# Shaping a nanobody against a sugar ABC transporter permease

The target was a protein from Cyanobacteriota annotated as a sugar ABC transporter permease, possibly just one domain of it. The site lay across several of its strands and the neighboring loops.

Target sequence: MFTASTVRLTIALVDSELDDEEKDQAVRQLLTEFQELDEVERAERVLDPAPPEGNKALGGFLVNLLLLEVNQANIKRLFGFVGDRLSGKPIELEVEANGKKLKVKASSQEELAAAIKAAQEFVAV

Starting nanobody: QVQLQESGGGLVQAGGSLRLSCAASERISSLIGMGWYRQAPGKEREFVATILPFDYIKYADSVKGRFTISRDNAKNTVYLQMNSLKPEDTAVYYCAAYEGAGRVSADYWGQGTQVTVSS

Folding the sequences together gives this model.
Amino acid sequence: MFTASTVRLTIALVDSELDDEEKDQAVRQLLTEFQELDEVERAERVLDPAPPEGNKALGGFLVNLLLLEVNQANIKRLFGFVGDRLSGKPIELEVEANGKKLKVKASSQEELAAAIKAAQEFVAV
Amino acid sequence: QVQLQESGGGLVQAGGSLRLSCAASERISSLIGMGWYRQAPGKEREFVATILPFDYIKYADSVKGRFTISRDNAKNTVYLQMNSLKPEDTAVYYCAAYEGAGRVSADYWGQGTQVTVSS
Repeated sequence: MFTASTVRLTIALVDSELDDEEKDQAVRQLLTEFQELDEVERAERVLDPAPPEGNKALGGFLVNLLLLEVNQANIKRLFGFVGDRLSGKPIELEVEANGKKLKVKASSQEELAAAIKAAQEFVAV
Repeated sequence: QVQLQESGGGLVQAGGSLRLSCAASERISSLIGMGWYRQAPGKEREFVATILPFDYIKYADSVKGRFTISRDNAKNTVYLQMNSLKPEDTAVYYCAAYEGAGRVSADYWGQGTQVTVSS
């Protein structure tokens, strides 16, 4: 690659022990943390076009999703941060690069390390 | 700029089925989500179905159990299978796509395809 490309990383908190408000709070905190990283070009929540009734106070977002856009040159450092910050938390990662997608799940520290390694290899090609 | 083109609309008797297609001019894998909206004459455009990240799927209550949304990334196409159609499903159906998160409305819209369900 002679030019940098953007990698999209979507993170889903899938901890069944958290309710919607708890997931919302966790994603809001993560959003702030990622928005402050130099490695991240864009961090956003995903709008829910049909929010459940009674949950409009949560701003109409999918409560458990966070979307990041990262320059490919920074992606290894970002994955390091994700591995450290989300270690041991049940999550799903979806990585999109060059029109291809990789989706991985992790519910343990070992599974997260494997998921990060798979994502790094996916982006490297 | 993503261009969306719907097809598959038409006239069908109540209880019948139609399958709508929405072809995208660019890779749909680079979009946050895609979905379907509809607008009946004299009414506001309303949400029908969407596919979001992680293949999360949402339906309007009025179509749950009757409509199925799916996607084929290799063909850059999203589908809406509409079964057990009712006269109240008569509307122009629009394909929609979300490129940016945190927006109230979709970023791209197709031109629409007419679905007419006769009683």

Residues are numbered sequentially along each chain, without an antibody numbering scheme. At each step, a script made substitutions in the best design so far, within the binding loops CDR1, CDR2 and CDR3. All structures and changes in binding were computed, and none was confirmed by measurement.

1. Variant P53L was predicted to be a poorer binder than the start. Leucine replaced a rigid CDR2 proline with a larger, more flexible hydrophobic residue. Neither design could be placed reliably on the target, so contacts offered no explanation, and proline stayed.

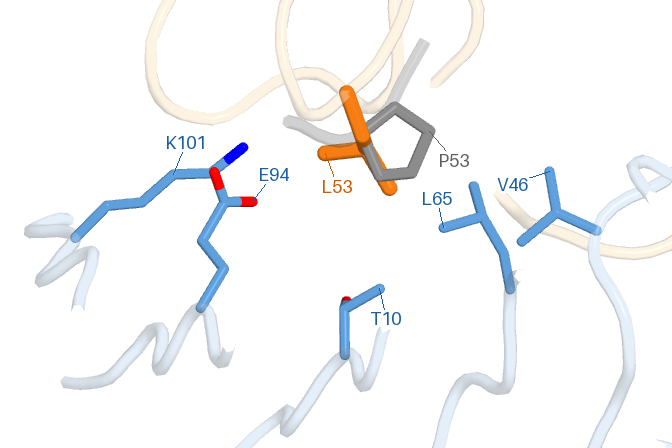
P53L, with the old side chain in gray, the new one in orange, and target residues including Thr10, Val46 and Leu65 in blue. Dashes in these pictures mark polar contacts in a single prediction; the discussion ignores those that don't recur across predictions.

2. P53V destabilized the modelled complex relative to the start. Valine put a shorter, branched hydrophobic group at the same position, but the binding geometry remained uncertain and the substitution was dropped.

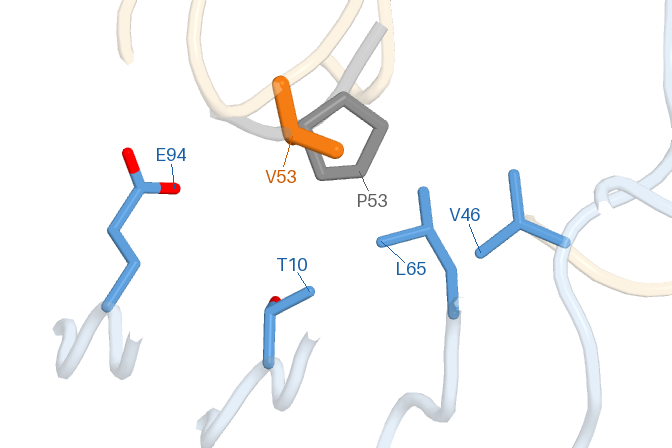
P53V with target Thr10, Val46, Leu65 and Glu94.

3. Once F54T was made, the predicted interaction was weaker than at the start. An aromatic ring in CDR2 gave way to a small polar side chain. With no dependable pose to show why this hurt, phenylalanine remained.

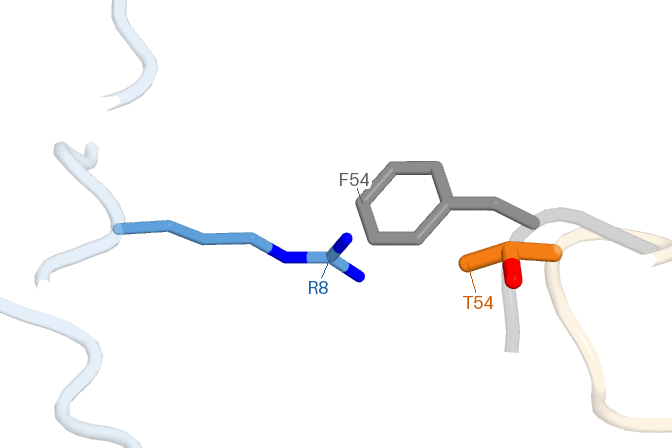
F54T near target Arg8, with the old binder laid onto the new pose.

4. For D55R, the computed verdict was a loss. It reversed a CDR2 charge from negative to positive without settling the nanobody on the target, and the starting design stood.

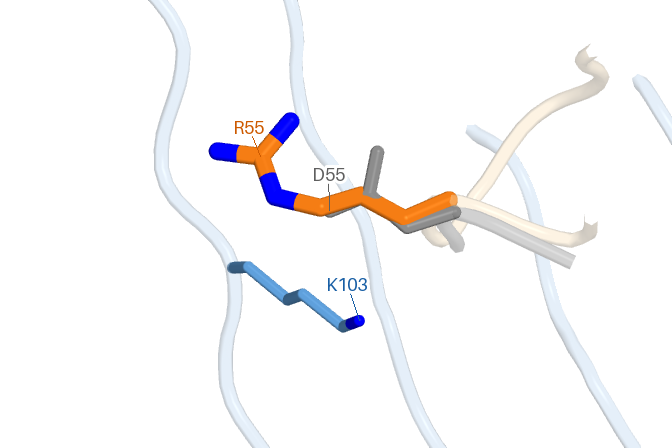
D55R with target Lys103.

5. With R27K/L52P/R103Q, predicted binding appeared diminished. The set preserved a positive charge in CDR1, constrained the CDR2 backbone and removed a charge from CDR3. Placement was still unresolved, and all three were discarded.

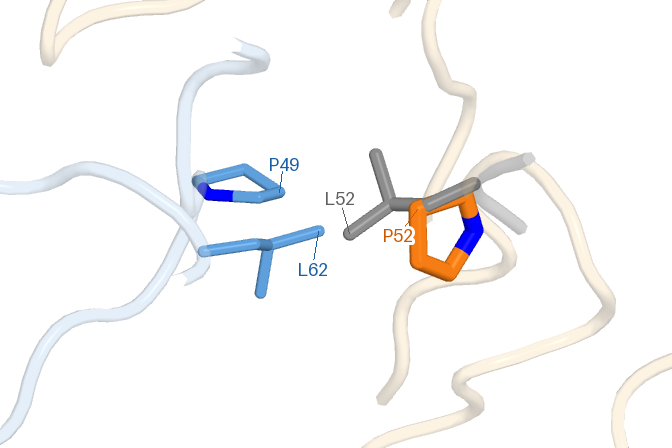
L52P with target Pro49 and Leu62.

6. Against the starting design, F54D/V104L lost on predicted affinity. It exchanged the CDR2 ring for an acid and lengthened a hydrophobic CDR3 side chain. No trustworthy contacts emerged, and neither change was kept.

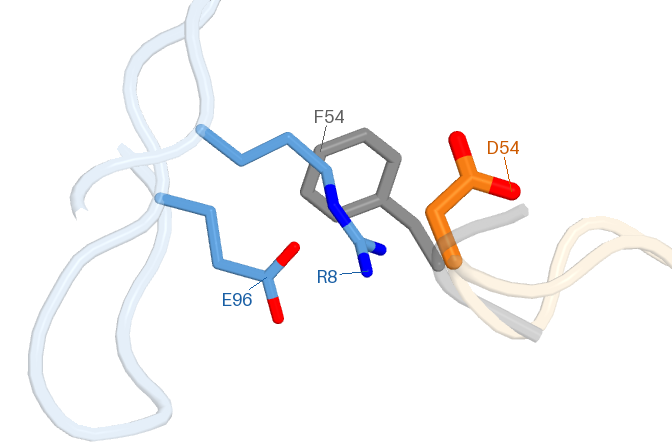
F54D near target Arg8 and Glu96, with the old binder laid onto the new pose.

7. Variant I32Y/R103L behaved as a compromised binder in the prediction. CDR1 gained an aromatic ring, and CDR3 traded a charge for a hydrocarbon. The interface remained undefined, leaving the start as the best design so far.

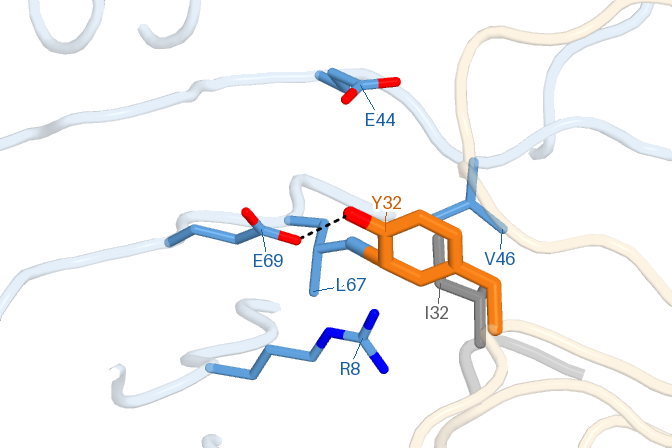
I32Y with target Arg8, Glu44, Val46, Leu67 and Glu69.

8. L31W stabilized the modelled complex and was carried forward. With tryptophan in CDR1, the nanobody took up a well-defined pose for the first time. Yet its Trp31 only grazed target Arg8, too little to explain the gain. The bulky ring may have helped indirectly by shaping the loop.

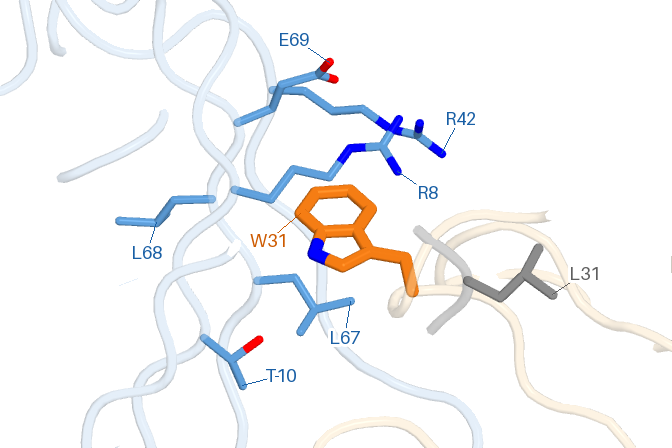
L31W with target residues including Arg8, Thr10 and Leu67.

9. Once L52I/F54H/Y98F was made, the predicted interaction was severely undermined. In CDR2, Leu52 had rested against target Leu62, while Phe54 had covered target Thr10, Ala12, Leu65, Glu92, Leu93 and Glu94. CDR3's Tyr98 had merely brushed target Leu47 and Pro49. The pose became uncertain and the set was dropped. A more polar histidine may have suited that broad patch poorly, though its effect was not isolated.

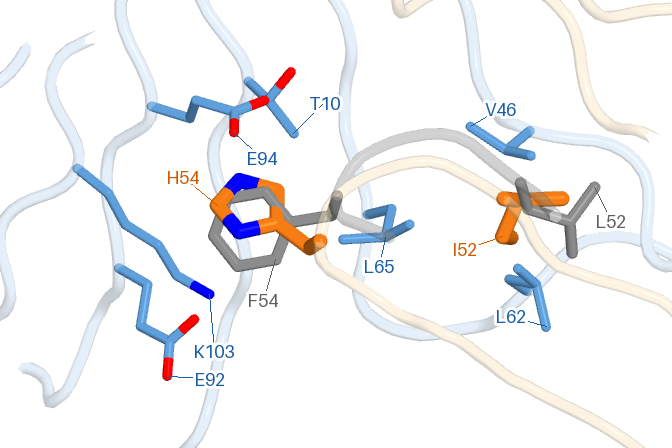
F54H and L52I with target residues including Thr10, Leu62, Leu65 and Glu94.

10. For W31F/T50I/K58W, the computed verdict was a heavy loss, and the L31W design stayed. Binder Lys58 had formed a salt bridge with target Asp48 and a hydrogen bond to the backbone of target Ala50, while binder Thr50 had leaned on target Pro49. Tryptophan cannot supply that salt bridge, a plausible reason the pose was lost. Enlarging position 50 or shrinking the ring at 31 could also have contributed.

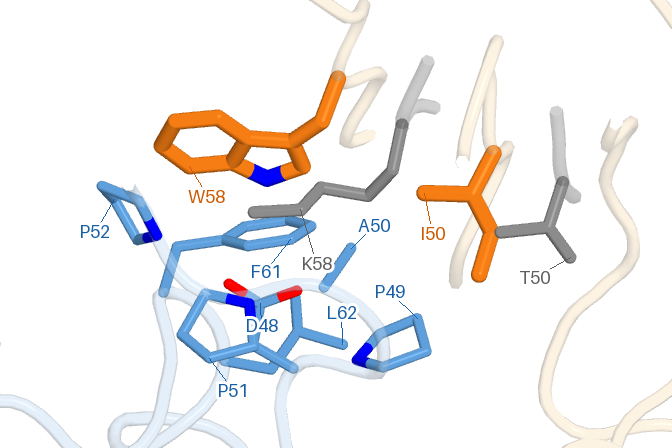
K58W and T50I with target residues including Asp48, Pro49 and Ala50.

11. With F54L, predicted binding appeared enhanced, and the substitution was kept. Leucine retained the ring's contacts with target Thr10, Ala12, Glu92 and Glu94, gave up Leu65 and Leu93, and reached Lys103. Its backbone also hydrogen-bonded to target Glu94. A smaller, still hydrophobic side chain may have let CDR2 sit closer to the strands, where even charged residues offer hydrocarbon stems for packing.

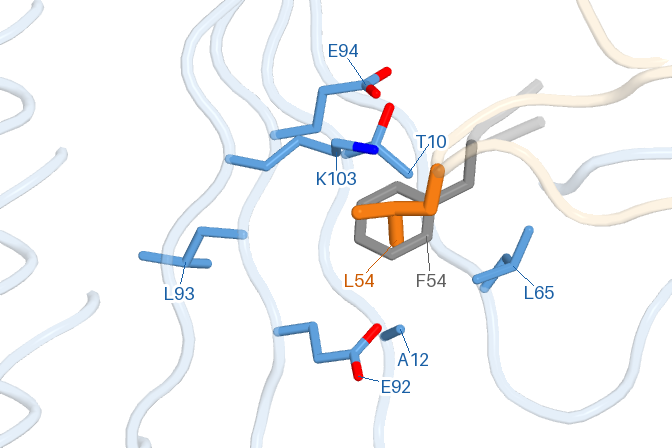
F54L with target residues including Thr10, Ala12, Glu94 and Lys103.

12. P53L, now in the L31W/F54L background, destabilized the modelled complex. Proline had only skimmed target Thr10, Val46, Leu65 and Glu94, whereas leucine pressed against Thr10 and Leu67. The backbones of binder Ser29 and Trp31 gained hydrogen bonds to target Arg8, and binder Tyr98 settled against target Pro49. These added contacts did not explain the loss, and proline was retained.

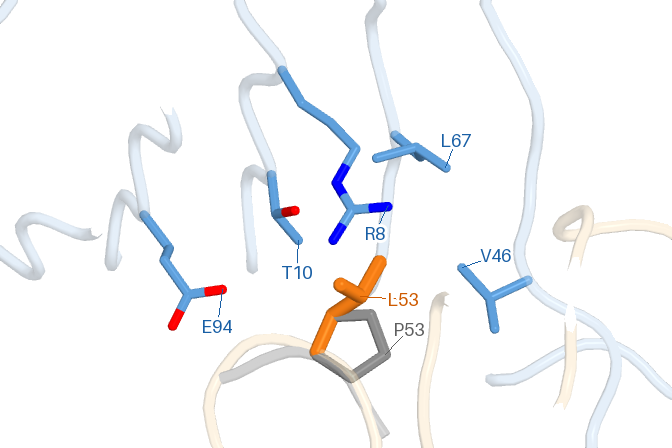
P53L with target Arg8, Thr10, Val46, Leu67 and Glu94.

13. Against the best design so far, R27D/L54I/G102L lost badly on predicted affinity. Binder Arg27 had lightly touched target Gly99, binder Leu54 had nestled against the strands, and binder Gly102 had shared a backbone hydrogen bond with target Arg45. No reliable pose survived, and the set was discarded. Isoleucine branches nearer the backbone than leucine and may have fitted poorly, but the blame could not be assigned.

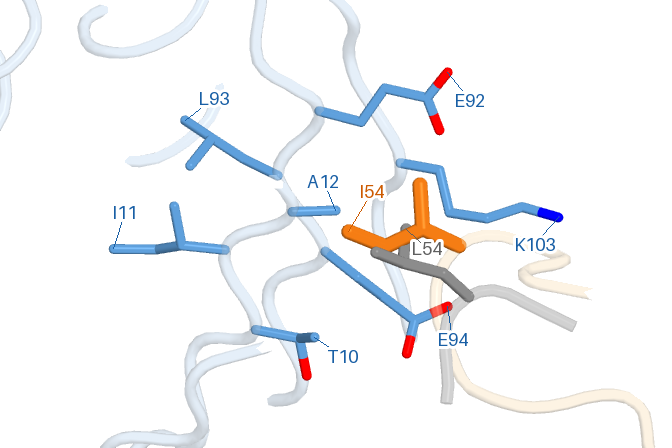
L54I with target residues including Thr10, Ala12, Glu92 and Glu94.

14. Variant Y98R/G102L was predicted to be a greatly improved binder, and both CDR3 changes were kept. Where tyrosine had made no consistent contact, Arg98 hydrogen-bonded to the backbone of target Leu47, a job suited to its long reach and donor groups. Binder Leu102 traded glycine's bond with target Arg45 for packing against Glu44. Elsewhere, binder Arg27 bonded to the backbone of target Gly99, the backbone of binder Trp31 bonded to target Arg8, and binder Val104 met target Pro49. Neither substitution could claim sole credit, but G102L was evidently tolerable in this company.

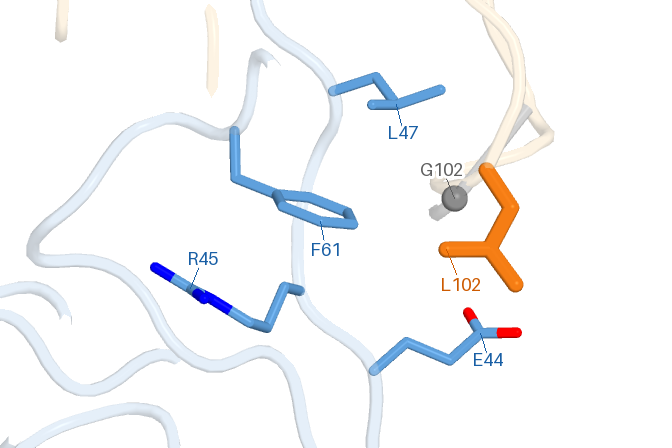
G102L with target Glu44, Arg45, Leu47 and Phe61.

15. S29F/P53L/Y56I further stabilized the modelled complex and was adopted. Binder Phe29 kept serine's backbone bond to target Arg8 and added packing against Glu96 and Gly99. Binder Leu53 extended proline's contact with target Thr10 to Leu67, while binder Ile56 stayed against target Leu65 but lost tyrosine's hydrogen bond to Asn64. Binder Arg27 let go of target Gly99, and binder Asp55 no longer sat close to the like-charged target Glu94. Extra packing and less repulsion may have outweighed the lost bonds. Since P53L alone had twice fared worse, it may have depended on its companions or simply been carried by them.

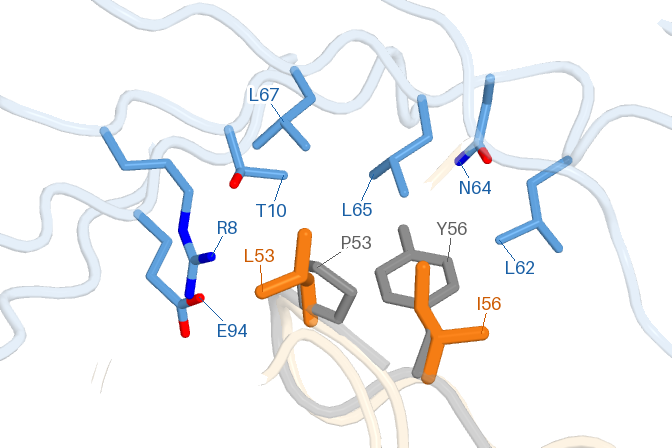
P53L and Y56I with target residues including Thr10, Asn64, Leu65 and Leu67.

16. Once F29R/R98F/A101L was made, the predicted interaction was sharply weakened, and the set was rejected. Binder Ala101 had fitted against target Glu44 and Val46 and shared a backbone hydrogen bond with Leu47, so leucine may have been too bulky there. Binder Phe98 could not reproduce arginine's bond to target Leu47, and binder Arg29 replaced the ring beside target Glu96 and Gly99 with a positive charge near Arg8. Any of these could explain why the pose became uncertain.

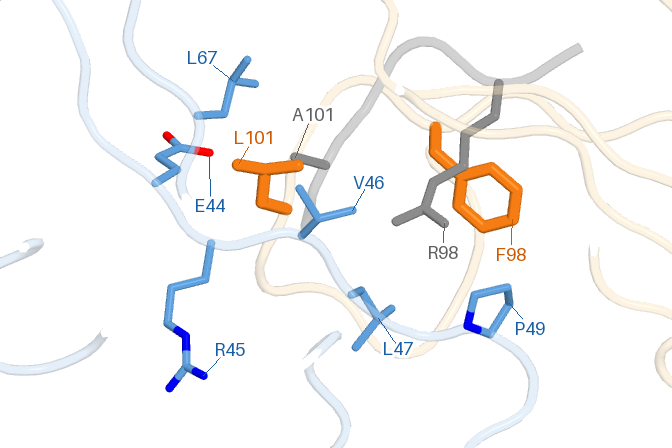
A101L and R98F with target residues including Glu44, Val46, Leu47 and Pro49.

The best design overall came from step 15 and carried S29F/L31W/P53L/F54L/Y56I/Y98R/G102L. It was predicted to bind far better than the start, through a confidently modelled interface.

Final nanobody: QVQLQESGGGLVQAGGSLRLSCAASERIFSWIGMGWYRQAPGKEREFVATILLLDIIKYADSVKGRFTISRDNAKNTVYLQMNSLKPEDTAVYYCAAREGALRVSADYWGQGTQVTVSS

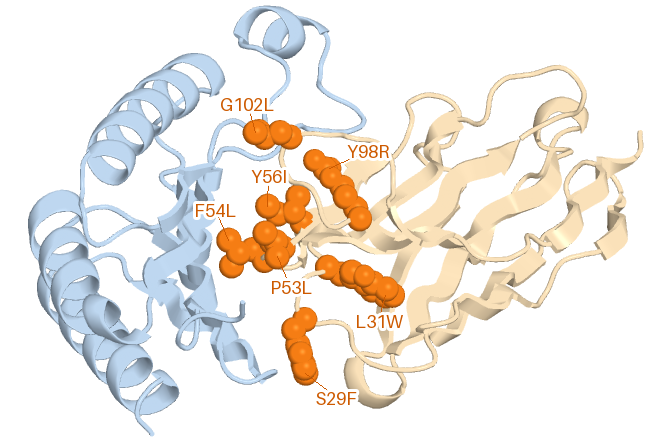
The whole final complex, with the target in pale blue, the binder in pale orange and side chains that differ from the start as orange spheres.

On this target's strands, the predictions favored hydrophobic side chains from CDR2. The clearest case was binder Leu54, against target Thr10, Ala12, Glu92, Glu94 and Lys103. Binder Leu53 and Ile56 extended that patch, and binder Asp55 paired with target Lys103. In CDR1, the predictions favored tryptophan at 31, with the backbone of positions 29 to 31 bonding to target Arg8 and the ring at 29 lying against target Glu96 and Gly99.

Along target Glu44 to Ala50, the favored binder offered a positive Lys58 for target Asp48, a hydrogen-bonding Arg98 and a small Ala101 for the target Leu47 backbone, and nonpolar surface from its own Leu102, Val104 and framework Phe47. Only L31W and F54L were shown to help individually, so the other preferences remain inferences. With that caution, the predictions argued against polar or beta-branched residues at binder position 54, charge reversal at 55, aromatic replacements at 58 or 98, and extra bulk at 101.